The target is ribosome-binding factor A from Clostridia.

Target sequence: MERIERISEEIKREISDIIQNELKDPRLSKLISITEVNVTKDLRYAKVYVSVMGSEEEKANSLEGLKSAAGFIRREIGRRVQLRYTPEIHFELDNSIERGAYITKLINETSAQNKGSKDPEDT

Starting nanobody, numbered sequentially rather than by an antibody scheme: QVQLQESGGGLVQAGGSLRLSCVASGRIDSDYIMVWFRQAPGKERKFVAAIRREHTGYAESVKGRFTISRDNAKNTVHLQMNSLKPEDTAVYYCHSLNVYSSRHYWGKGTQVTVSS

The two are predicted to dock like this:
């Protein structure tokens, strides 16, 4: 709910930083972005949706690299986000940008309310 | 906030070339992936090419024919389109994506029409 949404946004920011600055796996595309993080209310699981701008092979390689790093990412989240229990991290590809659904969702959020990001125009 | 404006579309015969430009009103720094998408009538919007810093990605259907590039001094991203085919006909959209905030910005699009 309110607490879970704040936790999800904090995890999203920290995983984004880890992916961009801490992971050196050559399978990871440099054109990765996290689109959404959903954390279960009991804090046991976090689904992390990622967009990869590239070929289907680049998307698959990036997903494999992220899955391989999930344990490291979870440990880093535990260090950075002070939770009593750190969720297991599960990555999934998000192809909604290509399909236009993501665009419609983003427009509605921008018009209606806050966006929960580090981008200043939302605050 | 980033505002994006595309230009360079038009009508061209198959085999020809066009150069699209996308000018950003805000800073497009190393935190942004800049992307070209295209949408043919009645079809879903499809990925074409993306760039962040020196890294690029291309859809298989355009690899070797299209080149994305970035001019940081002018806050501009270009899409050089060579060896154009009728199936490249679409509205081409510029898109920016911040890798930390996940904020997205879209241009209004520019029409590219490739005749036989």
């Amino acid at each position: 709910m309110e607490r879970i949404e704040r936790i999800s946004e904090e995890i999203k920011r920290e995983i984004s930083d880890i992916i961009q600055n801490e992971l050196k796996d050559p399978r990871l595309s440099k054109l990765i972005s996290i689109t959404e993080v959903n954390v279960t209310k009991d804090l046991r699981y976090a689904k992390v949706y990622v967009s990869v701008m590239g070929s289907e092979e680049e998307k698959a390689n990036s997903l494999e690299g992220l899955k391989s790093a999930a344990g490291f990412i979870r440990r880093e989240i535990g260090r950075r986000v002070q939770l009593r229990y750190t969720p297991e991290i599960h990555f999934e590809l998000d192809n909604s940008i290509e399909r236009g659904a993501y665009i419609t969702k983003l427009i509605n959020e921008t018009s209606a309310q806050n966006k929960g990001s580090k981008d200043p125009e939302d605050t | 906030q980033v505002q994006l404006q595309e230009s360079g579309g038009g009508l061209v015969q198959a085999g020809g070339s066009l150069r699209l430009s996308c000018v950003a009103s805000g800073r497009i720094d190393s935190d942004y992936i800049m992307v070209w998408f295209r949408q043919a009538p009645g079809k879903e919007r499809k990925f074409v090419a993306a760039i962040r810093r020196e890294h690029t990605g291309y859809a298989e259907s355009v690899k070797g024919r299209f080149t994305i590039s970035r001019d940081n001094a002018k806050n501009t991203v270009h899409l050089q389109m060579n060896s154009l085919k009728p199936e490249d006909t679409a509205v081409y959209y510029c898109h920016s994506l911040n890798v930390y905030s996940s904020r997205h910005y879209w241009g209004k699009g520019t029409q590219v029409t490739v005749s036989s």

Every structure and outcome here comes from a computational prediction, not from a laboratory measurement.

The first candidate carries R103K in the nanobody's CDR3, and predicted binding is essentially unchanged. R103 forms a salt bridge with target D122, whereas the lysine keeps the positive charge but finds no lasting partner. The salt bridge therefore seems to contribute little. The starting design remains the parent sequence, the best so far, on which the next candidate is built.

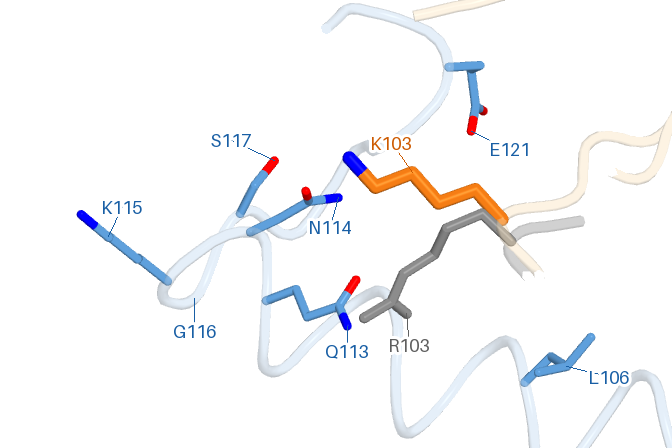
R103K beside target L106, Q113 to S117 and E121, with the old side chain in gray, the new one in orange and target residues in blue. Here and below, any dashes link polar atoms that lie close in one sampled model; the text follows the consensus of the predictions, so the two can differ.

Combining V35L in CDR1 with R103D is predicted to impair binding. The longer leucine still rests on target M53, while the aspartate gives up the salt bridge to target D122. The nanobody shifts: its I33 reaches M53, but framework residue F37 leaves target M53 and E98, and framework E44 leaves target R99. Crowding around the methionine or the reversed charge could be responsible, and neither substitution is kept.

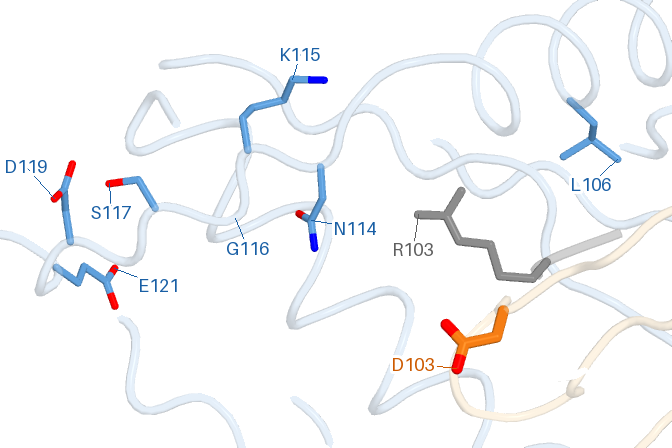
R103D with target L106, N114 to S117, D119 and E121.

With S102N and R103Y together in CDR3, predicted binding is weaker. S102 hydrogen-bonds to target K12 and the backbone of target I34. The asparagine instead lies against K12 and T35 and bonds to the T35 backbone, while the tyrosine at 103 has no steady contact to replace the salt bridge. The cost cannot be divided between the two substitutions.

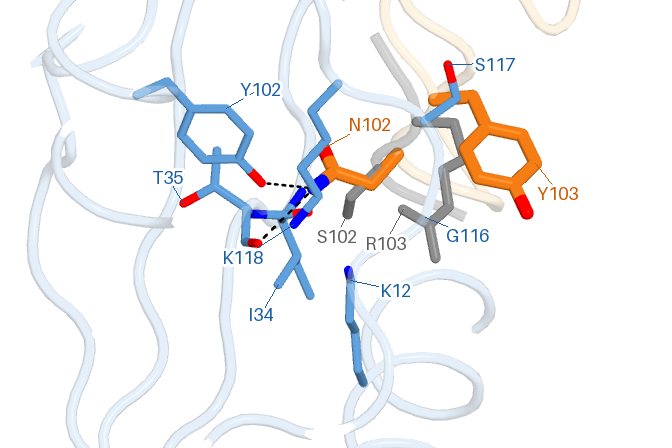
S102N and R103Y with target K12, I34, T35, Y102 and G116 to K118.

The pair I33G in CDR1 and Y58F in CDR2 is strongly disfavored by the calculation. In the parent sequence, I33 sits against target L31, and Y58 only grazes target G54 and S55. The candidate cannot be placed reliably on the target, so its contacts are unknown. Removing the hydrophobic side chain at 33 is a plausible cause, although the tyrosine's hydroxyl disappears at the same time.

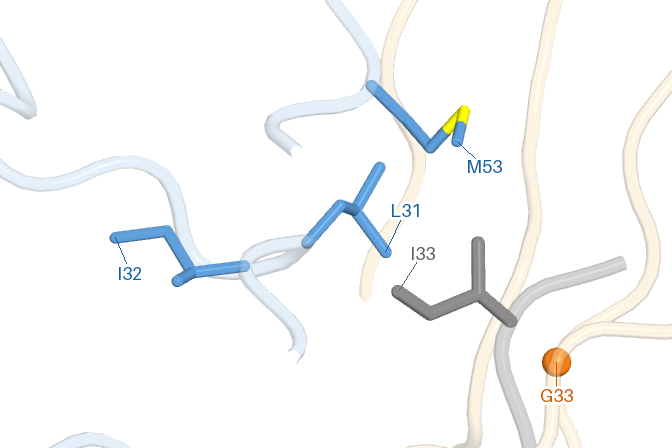
I33G with target L31, I32 and M53.

Y58R on its own underperforms in silico. Like the tyrosine, the arginine merely brushes target G54 and S55, yet the nanobody settles in a different position. The contacts at 58 do not explain the decline.

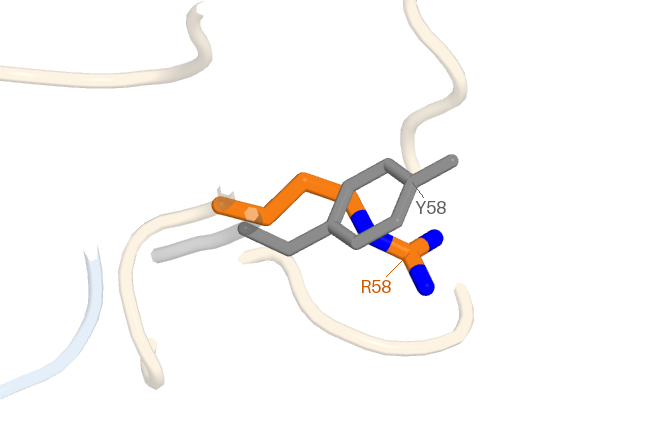
Y58R, with no target residue near enough to be drawn.

A candidate with A50I in CDR2 is far less likely to bind, by the model. The alanine touches target M53, which is also surrounded by nanobody V35, F37 and F47; with isoleucine, no dependable arrangement of the complex emerges. The likely reading is that this cluster has room for a methyl group but not for a larger, branched side chain, however hydrophobic.

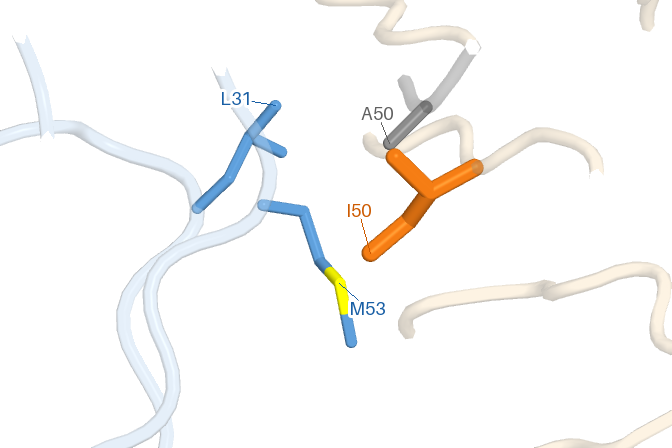
A50I with target L31 and M53.

I33D in CDR1 is predicted to impair binding severely. Where isoleucine lies against target L31, aspartate only skims target L31 and S33. Nanobody R52 gains contact with L31 and hydrogen bonds to the target backbone at K30 and I32, but nanobody E44 and L97 lose target R99 and S33, respectively. A carboxylate is probably a poor neighbor for leucine, and both substitutions tried at 33 are consistent with a need for nonpolar bulk.

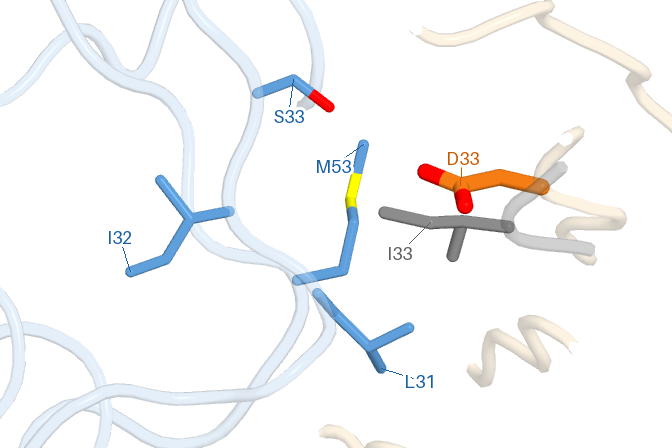
I33D with target L31, I32, S33 and M53.

The calculation disfavors S101A in CDR3. The serine makes only glancing contact with target K12, S117 and D119, whereas the alanine meets target T35 and forms a backbone hydrogen bond to target Y102. Nanobody R52 also gains a bond to the backbone of target K30. However, nanobody L97 leaves target S33 and S102 loses its bond to the target I34 backbone, losses that may outweigh the gains. The parent sequence is still the starting design.

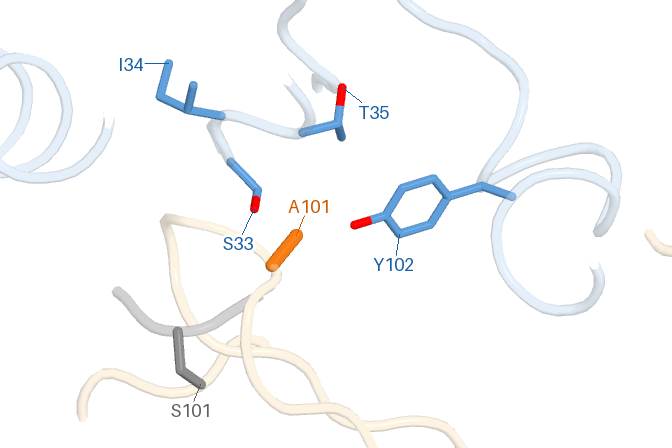
S101A, with the old nanobody laid onto the new pose, beside target S33, I34, T35 and Y102.

G57S in CDR2 together with S101D in CDR3 is predicted to improve binding. Glycine 57 lies at the fringe of target L31 and M53, and the serine adds a hydrogen bond to target E58. D101 only brushes target K12, although their opposite charges may attract. Nanobody I33 gains contact with M53, while H104 stops resting on target Y102. The new hydrogen bond is an appealing explanation, but neither substitution is tested alone. Both enter the parent sequence.

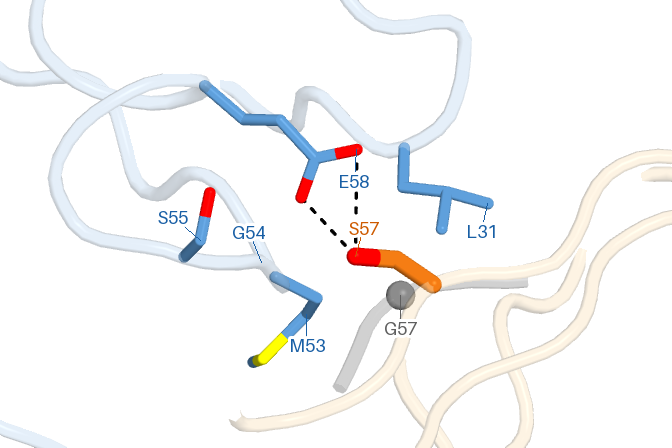
G57S with target L31, M53, G54, S55 and E58.

Adding S102Y in CDR3 makes predicted binding stronger. The serine's hydrogen bonds to target K12 and the I34 backbone give way to a tyrosine lying against target T35. Nanobody E44 takes over from F37 in touching target E98, and nanobody L97 draws away from target S33. Covering this target strand with a broad ring appears to be worth more than polar bonds for which water competes. The substitution is carried forward.

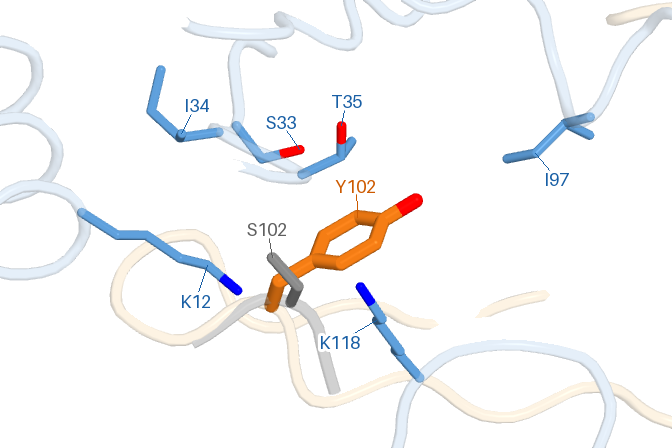
S102Y with target K12, S33, I34, T35, I97 and K118.

The CDR3 substitution V99L underperforms by a wide margin in silico. Valine fits against target Q20, but leucine loses that contact and scarcely reaches target S33. The nanobody moves, bringing its Y102 onto target R13 and S16, while its Y100 loses a backbone hydrogen bond to S16 and contact with target D17. Even this conservative change in size and branching seems to unseat the loop from the target helix.

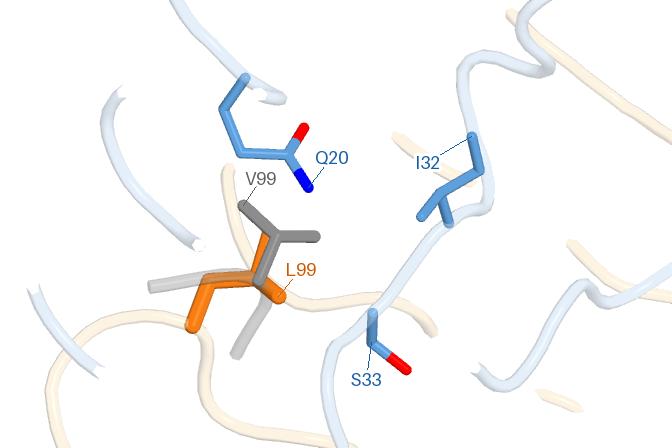
V99L with target Q20, I32 and S33.

Pairing the reversion S57G with Y100F in CDR3 gives weaker predicted binding. Glycine cannot keep the serine's hydrogen bond to target E58. Phenylalanine still lies on target D17 and Q20, but the hydrogen bond to target N21 and the backbone bond to S16 disappear, and the binding geometry shifts. Each substitution removes a hydroxyl, and either or both may matter.

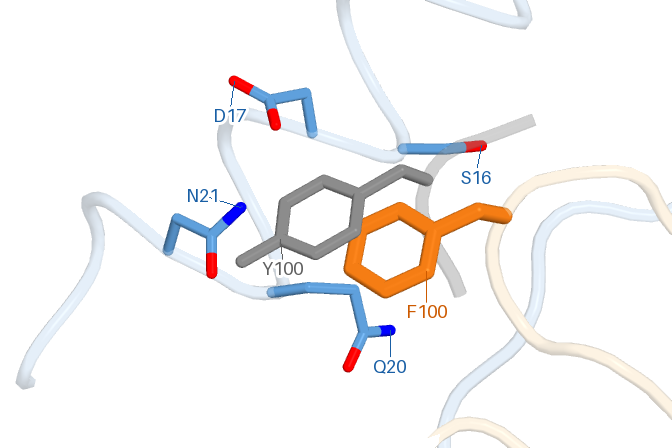
Y100F with target S16, D17, Q20 and N21.

Y102T in CDR3 is disfavored by the calculation. The threonine touches target K12 instead of T35, and the nanobody repositions. Its F37, H95 and L97 gain contacts with target E98, I97 and S33, respectively, but its E44 leaves E98 and its Y100 loses the backbone bond to target S16. The scattered gains apparently do not make up for the missing ring.

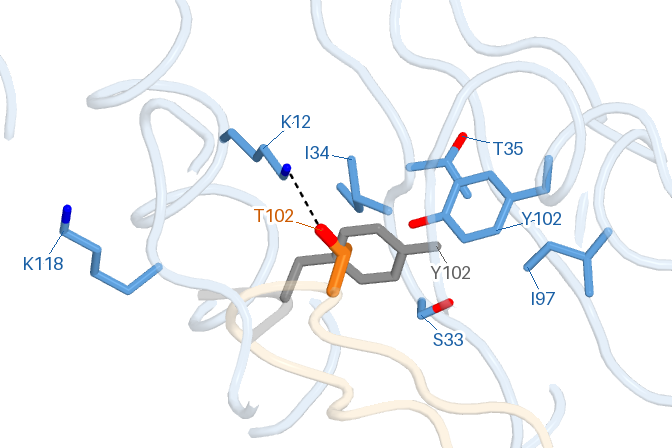
Nanobody Y102T with target K12, S33 to T35, I97, Y102 and K118.

With Y102N, the nanobody is less likely to bind than the parent sequence, by the model. The tyrosine's firm contact with target T35 becomes a loose approach to target K12 and S33 to T35, and nanobody A50 parts from target M53. Serine, threonine and asparagine all trail tyrosine here, which suggests that a small polar group cannot stand in for its surface area.

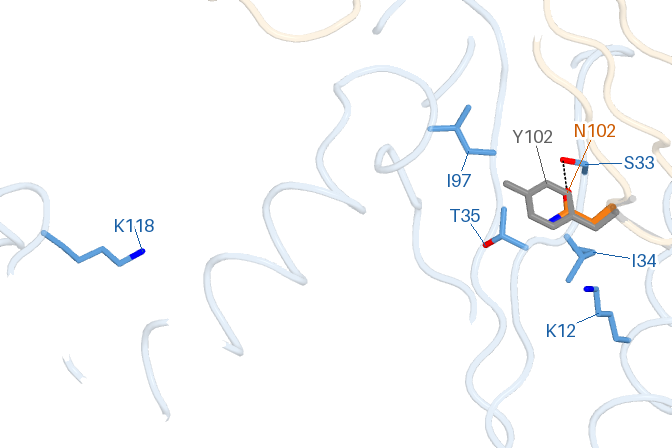
Nanobody Y102N with target K12, S33 to T35, I97 and K118.

L97E in CDR3 outperforms the parent sequence in silico. The leucine by now makes only marginal contact with target S33 and M53, whereas glutamate forms a hydrogen bond to S33. Nanobody E44 loses its contact with target E98. An acceptor probably suits the polar serine better than a loosely held hydrocarbon does, and the substitution is kept.

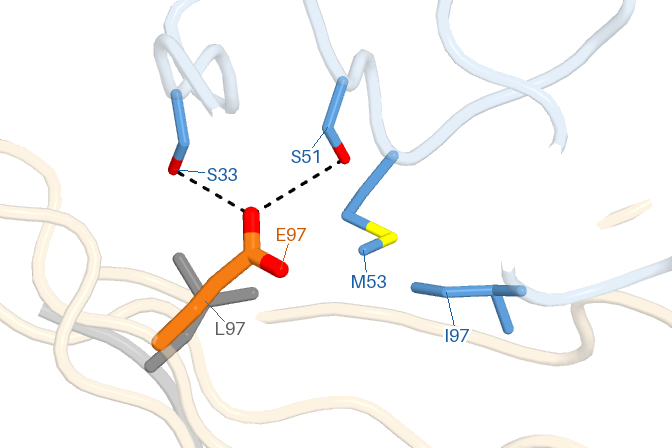
Nanobody L97E with target S33, S51, M53 and I97.

Together, E97F and Y102G in CDR3 are predicted to impair binding greatly. Phenylalanine touches target S33, T35 and I97 but cannot supply the glutamate's hydrogen bond. Nanobody Y102 spans target S33, I34 and T35 in the parent sequence, while glycine hardly reaches target K12. Nanobody Y100 and D101 also lose their backbone bonds to target S16 and K12. A more flexible loop may contribute, but the share of each substitution is unknown.

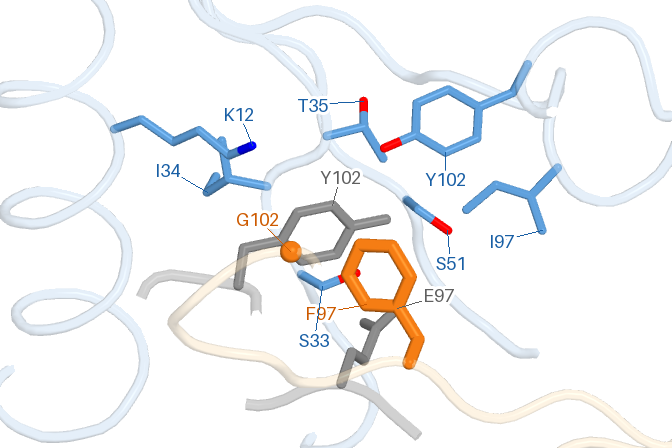
Nanobody E97F and Y102G with target K12, S33 to T35, S51, I97 and Y102.

The best design overall carries G57S, L97E, S101D and S102Y. Its interface is modelled with confidence, and its predicted binding is far stronger than that of the starting nanobody.

Final sequence: QVQLQESGGGLVQAGGSLRLSCVASGRIDSDYIMVWFRQAPGKERKFVAAIRREHTSYAESVKGRFTISRDNAKNTVHLQMNSLKPEDTAVYYCHSENVYDYRHYWGKGTQVTVSS

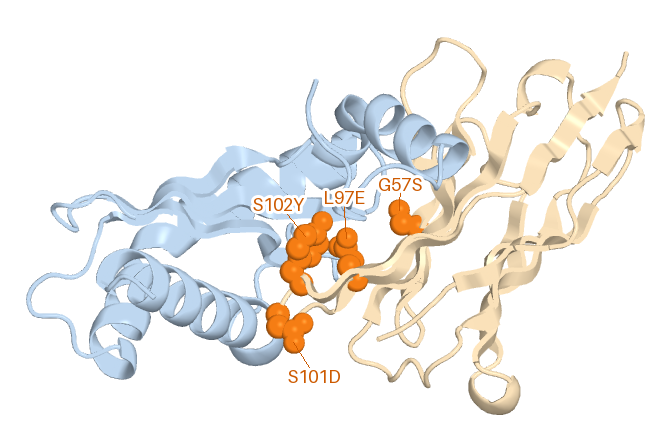
The whole final complex, with the target in pale blue, the nanobody in pale orange and the side chains that differ from the start as orange spheres.

The predictions favor a binder that fits closely around target M53 and L31 with nonpolar side chains, here I33, V35, F37, F47 and a small A50. Around this patch, nanobody R52 hydrogen-bonds to target Q20, H55 rests on target K30, and a serine at 57 bonds to target E58.

In CDR3, the favored arrangement holds both a strand and a helix of the target. Against the S33 to T35 strand, it places a hydrogen-bond acceptor at nanobody position 97 and a large aromatic side chain at 102. Against the K12 to N21 helix, it places a compact valine at 99, a tyrosine at 100 that offers both ring and hydroxyl, and a backbone bond from D101, an aspartate tested only alongside S57. The nanobody's R103 salt bridge appears dispensable.

The calculations argue against aspartate, and probably glycine, at nanobody position 33, and against added bulk at 50 or 99, arginine at 58, alanine at 101 and small residues at 102. Greater hydrophobicity is no general remedy on this surface: the predictions favor side chains that match the space available and pair with the target's polar groups.